Editing a minibinder against a helix-turn-helix protein

The target is a DNA-binding helix-turn-helix protein, or possibly one domain of it: MQNIVEFIKEEMSNRGMTYDLLAEKAGTTRQNLWTKLNKNTRPNFETVRKILAALDYDLVVEKKKGAADPGEKEIADFFASTDEEQVSYECVQALFSTMGYSLELKTHKNEENVKQGIDNY

The starting binder is a 70-residue miniprotein: HLSKKEKKKKQKKKLKDAYDEQMKKYGDKLSDEQKKNIKNFVDIIQEEIDSGLDMEFMIDPFEKIGKVFN

Predicted structure:
Amino acid sequence: MQNIVEFIKEEMSNRGMTYDLLAEKAGTTRQNLWTKLNKNTRPNFETVRKILAALDYDLVVEKKKGAADPGEKEIADFFASTDEEQVSYECVQALFSTMGYSLELKTHKNEENVKQGIDNY
Amino acid sequence: HLSKKEKKKKQKKKLKDAYDEQMKKYGDKLSDEQKKNIKNFVDIIQEEIDSGLDMEFMIDPFEKIGKVFN
Repeated sequence: MQNIVEFIKEEMSNRGMTYDLLAEKAGTTRQNLWTKLNKNTRPNFETVRKILAALDYDLVVEKKKGAADPGEKEIADFFASTDEEQVSYECVQALFSTMGYSLELKTHKNEENVKQGIDNY
Repeated sequence: HLSKKEKKKKQKKKLKDAYDEQMKKYGDKLSDEQKKNIKNFVDIIQEEIDSGLDMEFMIDPFEKIGKVFN
């Protein structure tokens, strides 16, 4: 996933979703959402996660082939100690990429599976 | 004690030193894709530092990442 802001805007267009509706679902104002998507090239991780959740996506960290096992502990320690408002989505994606991990999107249409098995992490 | 400019300069040096050490120790073992990912990370963090953000918390784990390359 190369550019998360462009993905979000494309999803809004495909769904016919307005900034008003998406902002309501994400728990923010239309003006704040518009600014985040149009005036900020590197939105923070918390903002991206909330917007994606409003679009029925969860962020999942996936281990790519060849990633070292110590990377899982490093990722867990990172999330335990990191303020998601202080780090951009792009920075987190880039750090995980250096360890052989990727940030992936999973739809809530599999929410039953997420509650029963996939959330074991 | 440190000014904004001094803190920025210190972080950029710390990041560059970490990058140079990783390339020296592991460069021969890294694929072109891995090198590209590492350079991309360094470039992004430098941009965030230049914008005035304190990025030491991202540099610290990067300094330790060499163990992951094995």

The binder's second and third helices lie against a largely helical site. The target offers a mostly nonpolar patch of F78, V87, C91, A94, L95, T98 and M99, bordered by polar residues including R42, T82, S88 and S97. All structures and binding effects here are predictions from modelled interfaces, not measurements. Edits are always in the binder, and each variant is compared with the parent sequence, the best design so far.

1. Q: Binder E48 forms a salt bridge with target R42, hydrogen-bonds to S88 and touches C91, while binder F57 rests on target T82 and V87. Do E48A and F57L weaken predicted binding? A: Yes, greatly. No reliable bound structure emerges. Alanine can make neither polar interaction, a plausible cause, though the smaller side chain at 57 may share the blame.

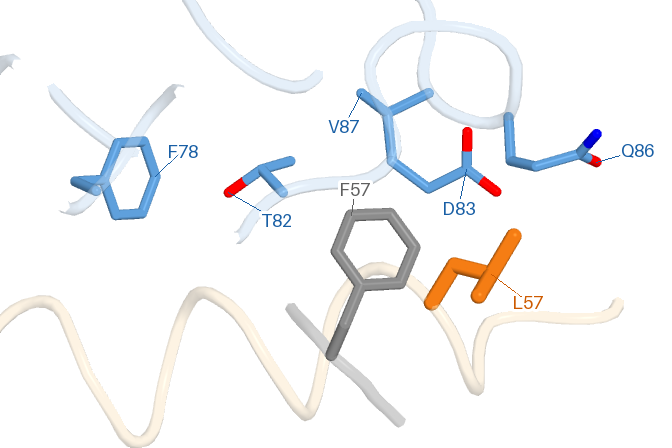
F57L is shown near target F78, T82 and V87, with the old side chain gray, the new one orange and target residues blue. These views use one predicted model apiece and draw its polar contacts as dashes; the discussion ignores those that don't recur across predictions.

2. Q: Binder M55, in a loop, grazes target C91, and binder V68 contacts target A68. What is the impact of M55E and V68L? A: Predicted binding strength falls sharply, and the model cannot place the binder with confidence. A charge near the nonpolar patch or crowding at 68 could be responsible, but the modest original contacts do not explain so large a loss.

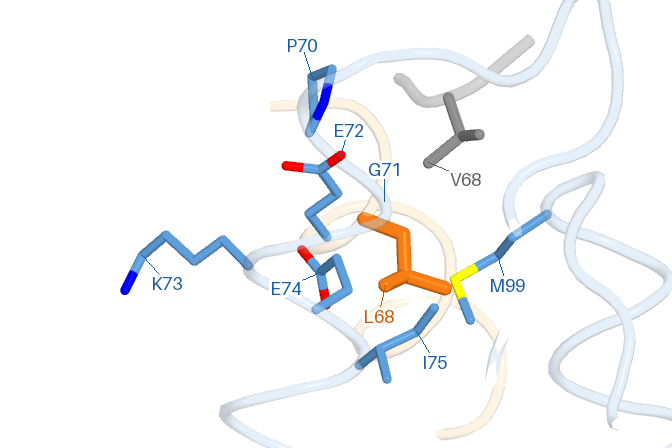
V68L is shown near target P70, E74 and M99, with the variant laid onto the earlier design's pose.

3. Q: In the third helix, binder P61 has no consistent target contact, and I65 lies against target T98 and M99. Do P61A and I65V make this a weaker binder? A: No, a stronger one is predicted, and both edits enter the parent sequence. A61 brushes target F78 and L95, and V65 keeps M99. Binder N37 gains a hydrogen bond to the target S97 backbone and binder F57 reaches target S81, while binder V68 leaves target A68. Replacing proline may steady the helix, though neither edit is tested alone.

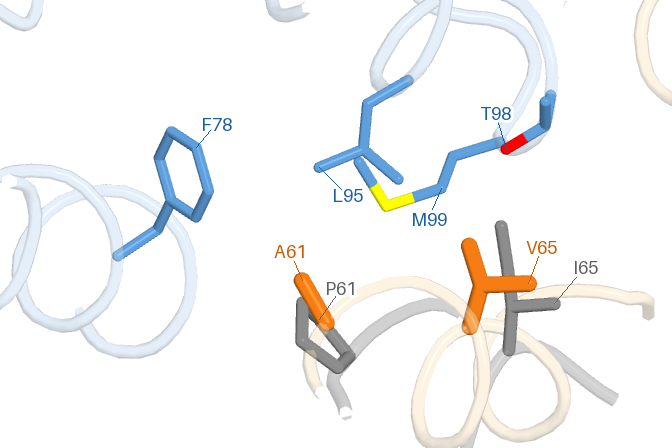
I65V and P61A are shown with target F78, L95, T98 and M99.

4. Q: Binder F57 now sits against target F78, S81 and T82, and binder F69 only skims target T98. Which way does affinity move with F57H and F69Y? A: Upward, in the prediction, and both edits are kept. H57 contacts S81 and T82 and hydrogen-bonds to the latter, while Y69 hydrogen-bonds to the T98 backbone. Polar rings probably suit these margins of the patch, where they can find partners.

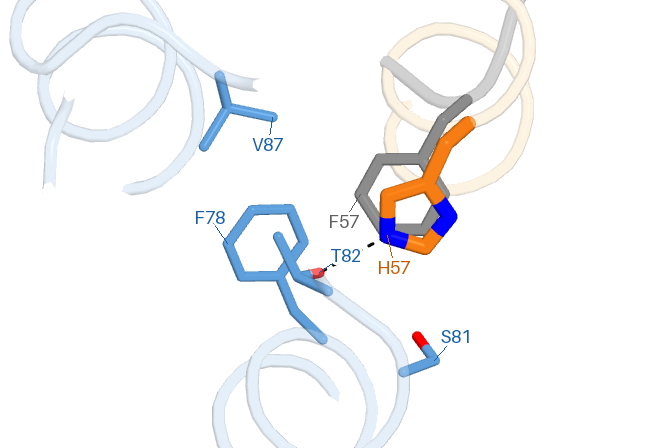
F57H is shown with target F78, S81, T82 and V87.

5. Q: Binder H57 has those contacts with target S81 and T82, and binder V65 touches target T98 and M99. Would ordering H57D and V65L give me a better binder? A: No, a worse one is expected. D57 makes no lasting contact, while L65 meets target E74, L95 and M99. The short, charged aspartate may be a poor substitute for the ring, or leucine may fit less comfortably despite its reach.

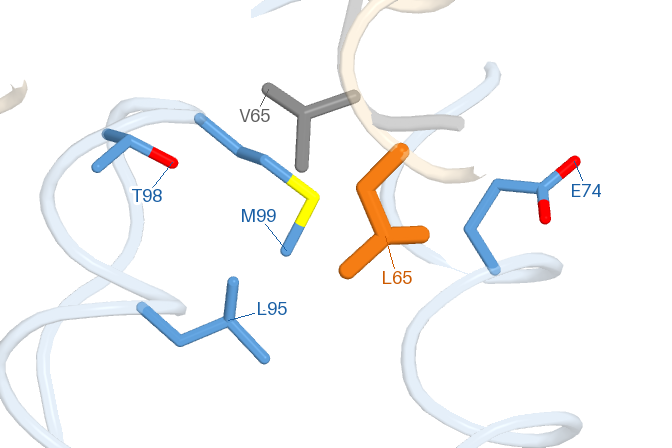
V65L is shown with target E74, L95, T98 and M99.

6. Q: In the second helix, binder F41 covers target A94, L95 and T98, and binder I44 leans on target E90 and C91. Real talk, are F41I and I44V bad news? A: Yes, predicted binding suffers badly, with no dependable complex. Both replacements are nonpolar but smaller, which suggests that this surface needs to be filled as well as matched in chemistry.

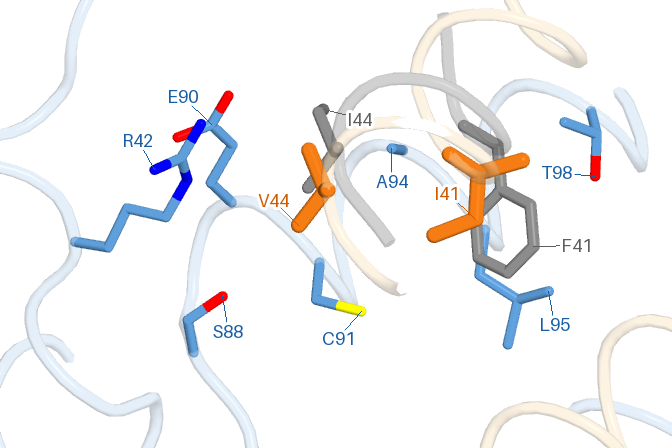
F41I and I44V are shown with target E90, C91, A94, L95 and T98.

7. Q: Binder H57 hydrogen-bonds to target T82, and binder M58 nestles among target F78, V87, C91 and L95. Do H57P and M58P weaken binding? A: No, predicted binding looks about the same, and the parent sequence stays. P58 keeps the methionine's partners, while P57 just brushes target Q86. Binder E48 loses target C91, but binder L53 reaches target R42 and binder M55 reaches target N44 and Q86, perhaps compensating. Proline is often tolerated near the start of a helix, as these positions are.

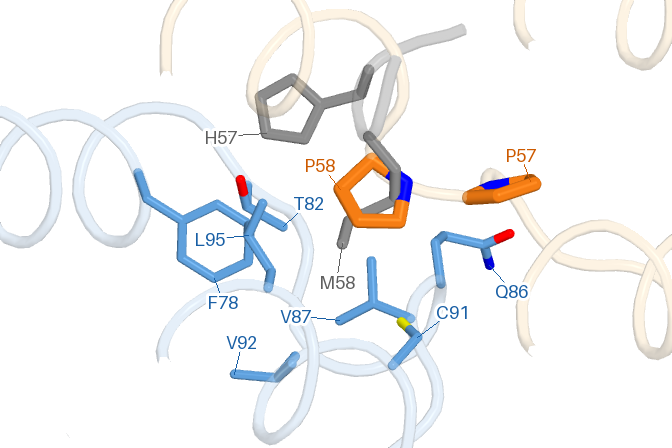
M58P and H57P are shown with target F78, T82, Q86, V87, C91 and L95.

8. Q: Binder E33 has no regular target partner, whereas binder F41 spans target A94, L95 and T98. What is the impact of E33R and F41N? A: Computed binding strength drops steeply, leaving no trustworthy binding arrangement. Putting a small polar amide on a nonpolar surface is the likelier cause, although the charge reversal at 33 cannot be excluded.

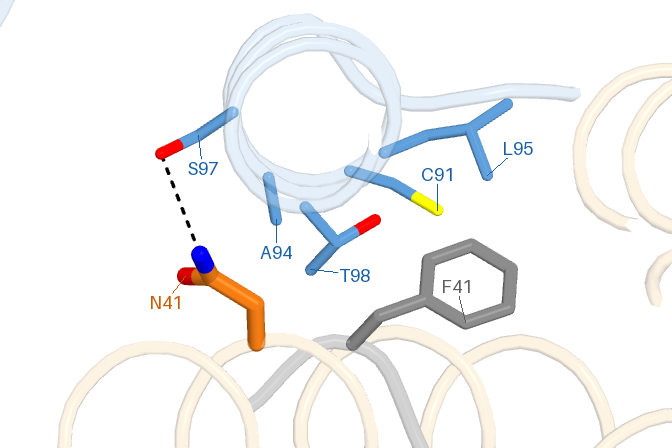
F41N is shown with target A94, L95 and T98.

9. Q: Binder H57 lies on target S81 and T82, and binder F62 lightly touches target L95. Do H57R and F62D make this a weaker binder? A: Yes, a far weaker one is predicted, and the model settles on no convincing complex. Aspartate at 62 may bury a charge or disturb the binder's own core. Arginine's share in the loss is unknown.

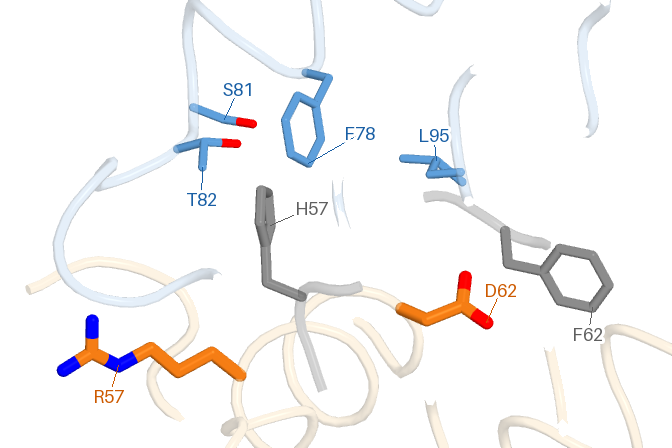
H57R and F62D are shown near target F78, S81, T82 and L95, with the variant laid onto the earlier design's pose.

10. Q: Binder loop residue L53 has no stable target contact, while binder H57 touches target S81 and hydrogen-bonds to T82. Which way does affinity move with L53V and H57L? A: Downward, by prediction. V53 grazes target Q86, and L57 retains only a faint touch on S81. Losing the hydrogen bond may contribute, though variant 7 shows that a design can hold its ground without it.

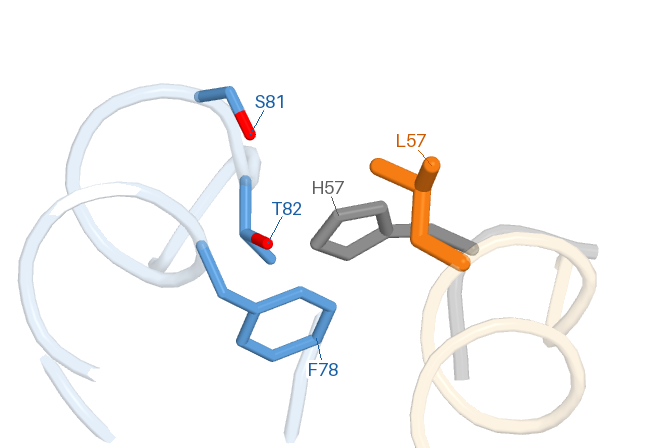
H57L is shown with target F78, S81 and T82.

11. Q: Binder F41 rests on target A94, L95 and T98, and binder A61 now sits against target F78 and L95. Would ordering F41H and A61R give me a better binder? A: No, the prediction is a worse one. Both positions keep their partners, and R61 adds hydrogen bonds to target S81 and T82 and a salt bridge to E85. Among other shifts, binder I45 and E48 lose target C91. The new bonds may not repay the cost of bringing polar side chains onto the nonpolar patch.

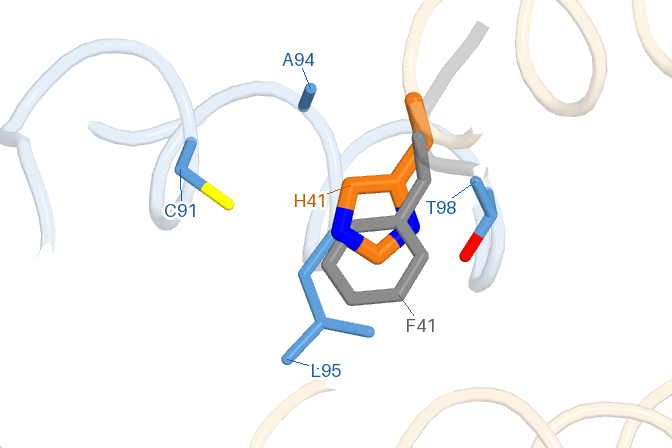
F41H is shown with target C91, A94, L95 and T98.

12. Q: Binder N37 touches target S97 and hydrogen-bonds to its backbone, and binder Y69 bonds to the target T98 backbone. Real talk, are N37R and Y69F bad news? A: Yes, modelled binding suffers. R37 and F69 still touch S97 and T98 respectively, but the backbone hydrogen bonds disappear, and R37 sits near the like charge of target K64. Lost bonds, repulsion or both could account for the decline.

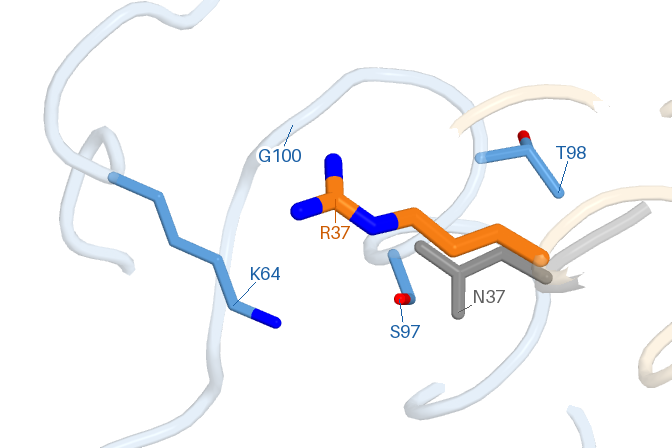
N37R is shown with target K64, S97 and T98.

13. Q: Binder F41 contacts target A94, L95 and T98, and binder I44 contacts target E90 and C91. Do F41Y and I44Q weaken predicted binding? A: Yes, severely. Y41 keeps the same neighbours, but Q44 only skims target R42, E90, C91 and A94. Binder H57 also loses target S81 and its hydrogen bond to T82. Added polarity and looser packing along the second helix are the probable costs.

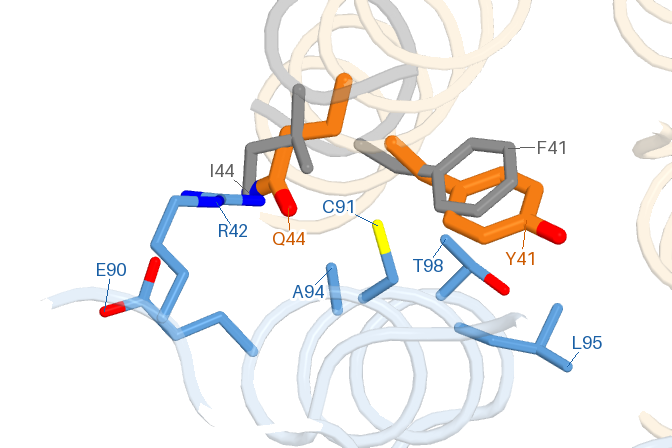
F41Y and I44Q are shown with target R42, E90, C91, A94, L95 and T98.

14. Q: Neither binder Q22, in the first helix, nor G66, in the third, holds a target contact. What is the impact of Q22V and G66M? A: Predicted binding strength increases, and both edits join the parent sequence. V22 stays off the interface, while M66 settles on target T98. Binder K64 gains salt bridges to target E74 and D77, though it also nears the positive K73. Binder I45 and E48 lose target C91, and binder H57 loses target S81. Methionine plausibly adds packing and favors a helix more than glycine does, but V22 may help indirectly.

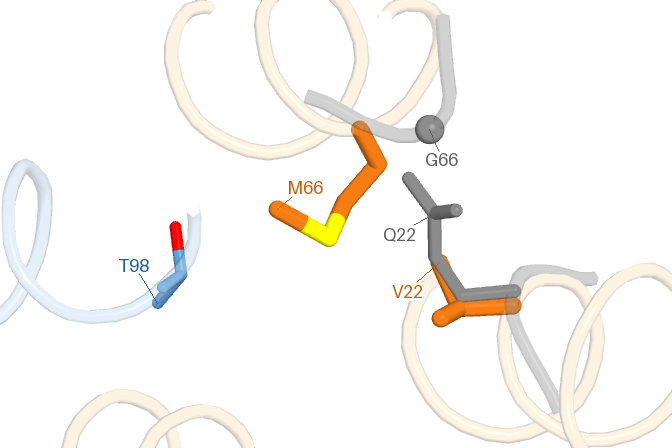
G66M and Q22V are shown with target T98.

15. Q: Binder N37 hydrogen-bonds to the target S97 backbone, and binder V65 now lies on target L95 and M99. Do N37E and V65E make this a weaker binder? A: Yes, much weaker in the model. E37 swaps its backbone bond for a salt bridge to target K64. E65 hydrogen-bonds to target T98 and the M99 backbone but leaves L95, and binder E47 and E48 no longer pack against target R42. Partly burying a charge at 65 may cost more than the new bonds return.

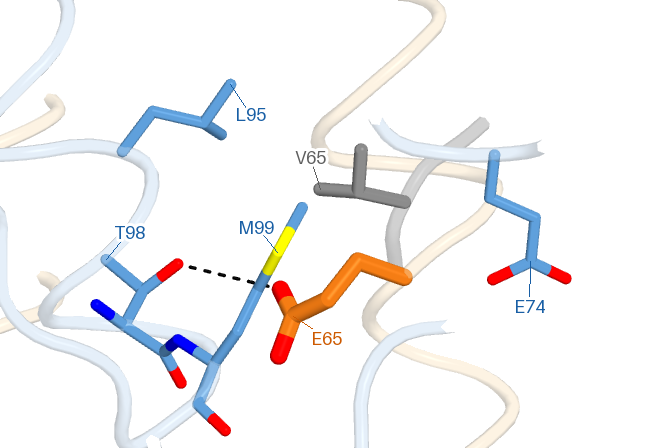
V65E is shown with target E74, L95, T98 and M99.

16. Q: Binder I45 is in slight contact with target C91, and binder K64 pairs with target E74 and D77 near K73. Which way does affinity move with I45D and K64N? A: Far downward in the prediction, with no credible bound structure. Asparagine cannot form the salt bridges, and aspartate puts a charge beside the nonpolar patch. Either could be the cause.

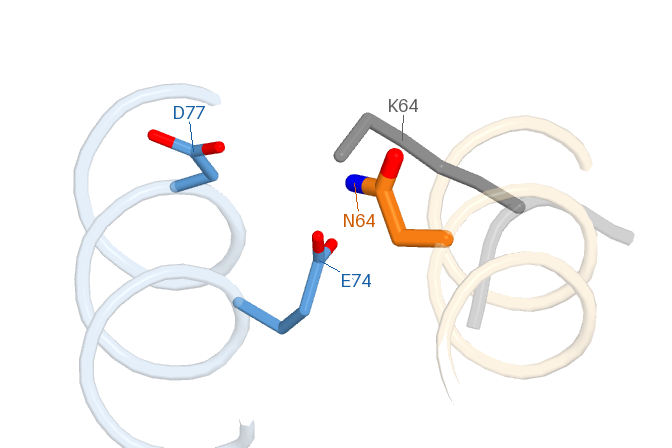
K64N is shown with target E74 and D77.

The best design overall is variant 14, carrying Q22V, F57H, P61A, I65V, G66M and F69Y. It is predicted to bind far better than the start, with a confidently modelled interface: HLSKKEKKKKQKKKLKDAYDEVMKKYGDKLSDEQKKNIKNFVDIIQEEIDSGLDMEHMIDAFEKVMKVYN

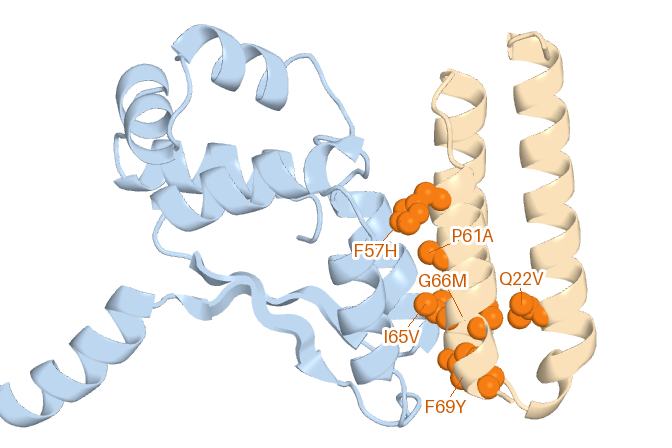
The final complex is shown with the target pale blue, the binder pale orange and side chains that differ from the start as orange spheres.

What does this target want? Since edits come in pairs, lessons about single positions are inferences. The predictions favor a nonpolar centre: binder F41 over target A94, L95 and T98, binder I44 on target E90 and C91, and binder M58, or a proline, among target F78, V87, C91 and L95. Small binder residues A61 and V65, together with M66, extend that packing from target F78 to T98 and M99.

Around it, they favor matched polar groups: binder E47 and E48 facing target R42, binder K64 facing target E74 and D77, binder N37 and Y69 bonding to the target backbone at S97 and T98, and binder H57 at target T82, though that last bond appears dispensable. They disfavor smaller or more polar side chains at binder 41 and 44, charges at 45, 61, 62 and 65, and removal of the salt bridges at 48 and 64. Extra hydrogen bonds do not appear to make up for a poorer match to the nonpolar patch.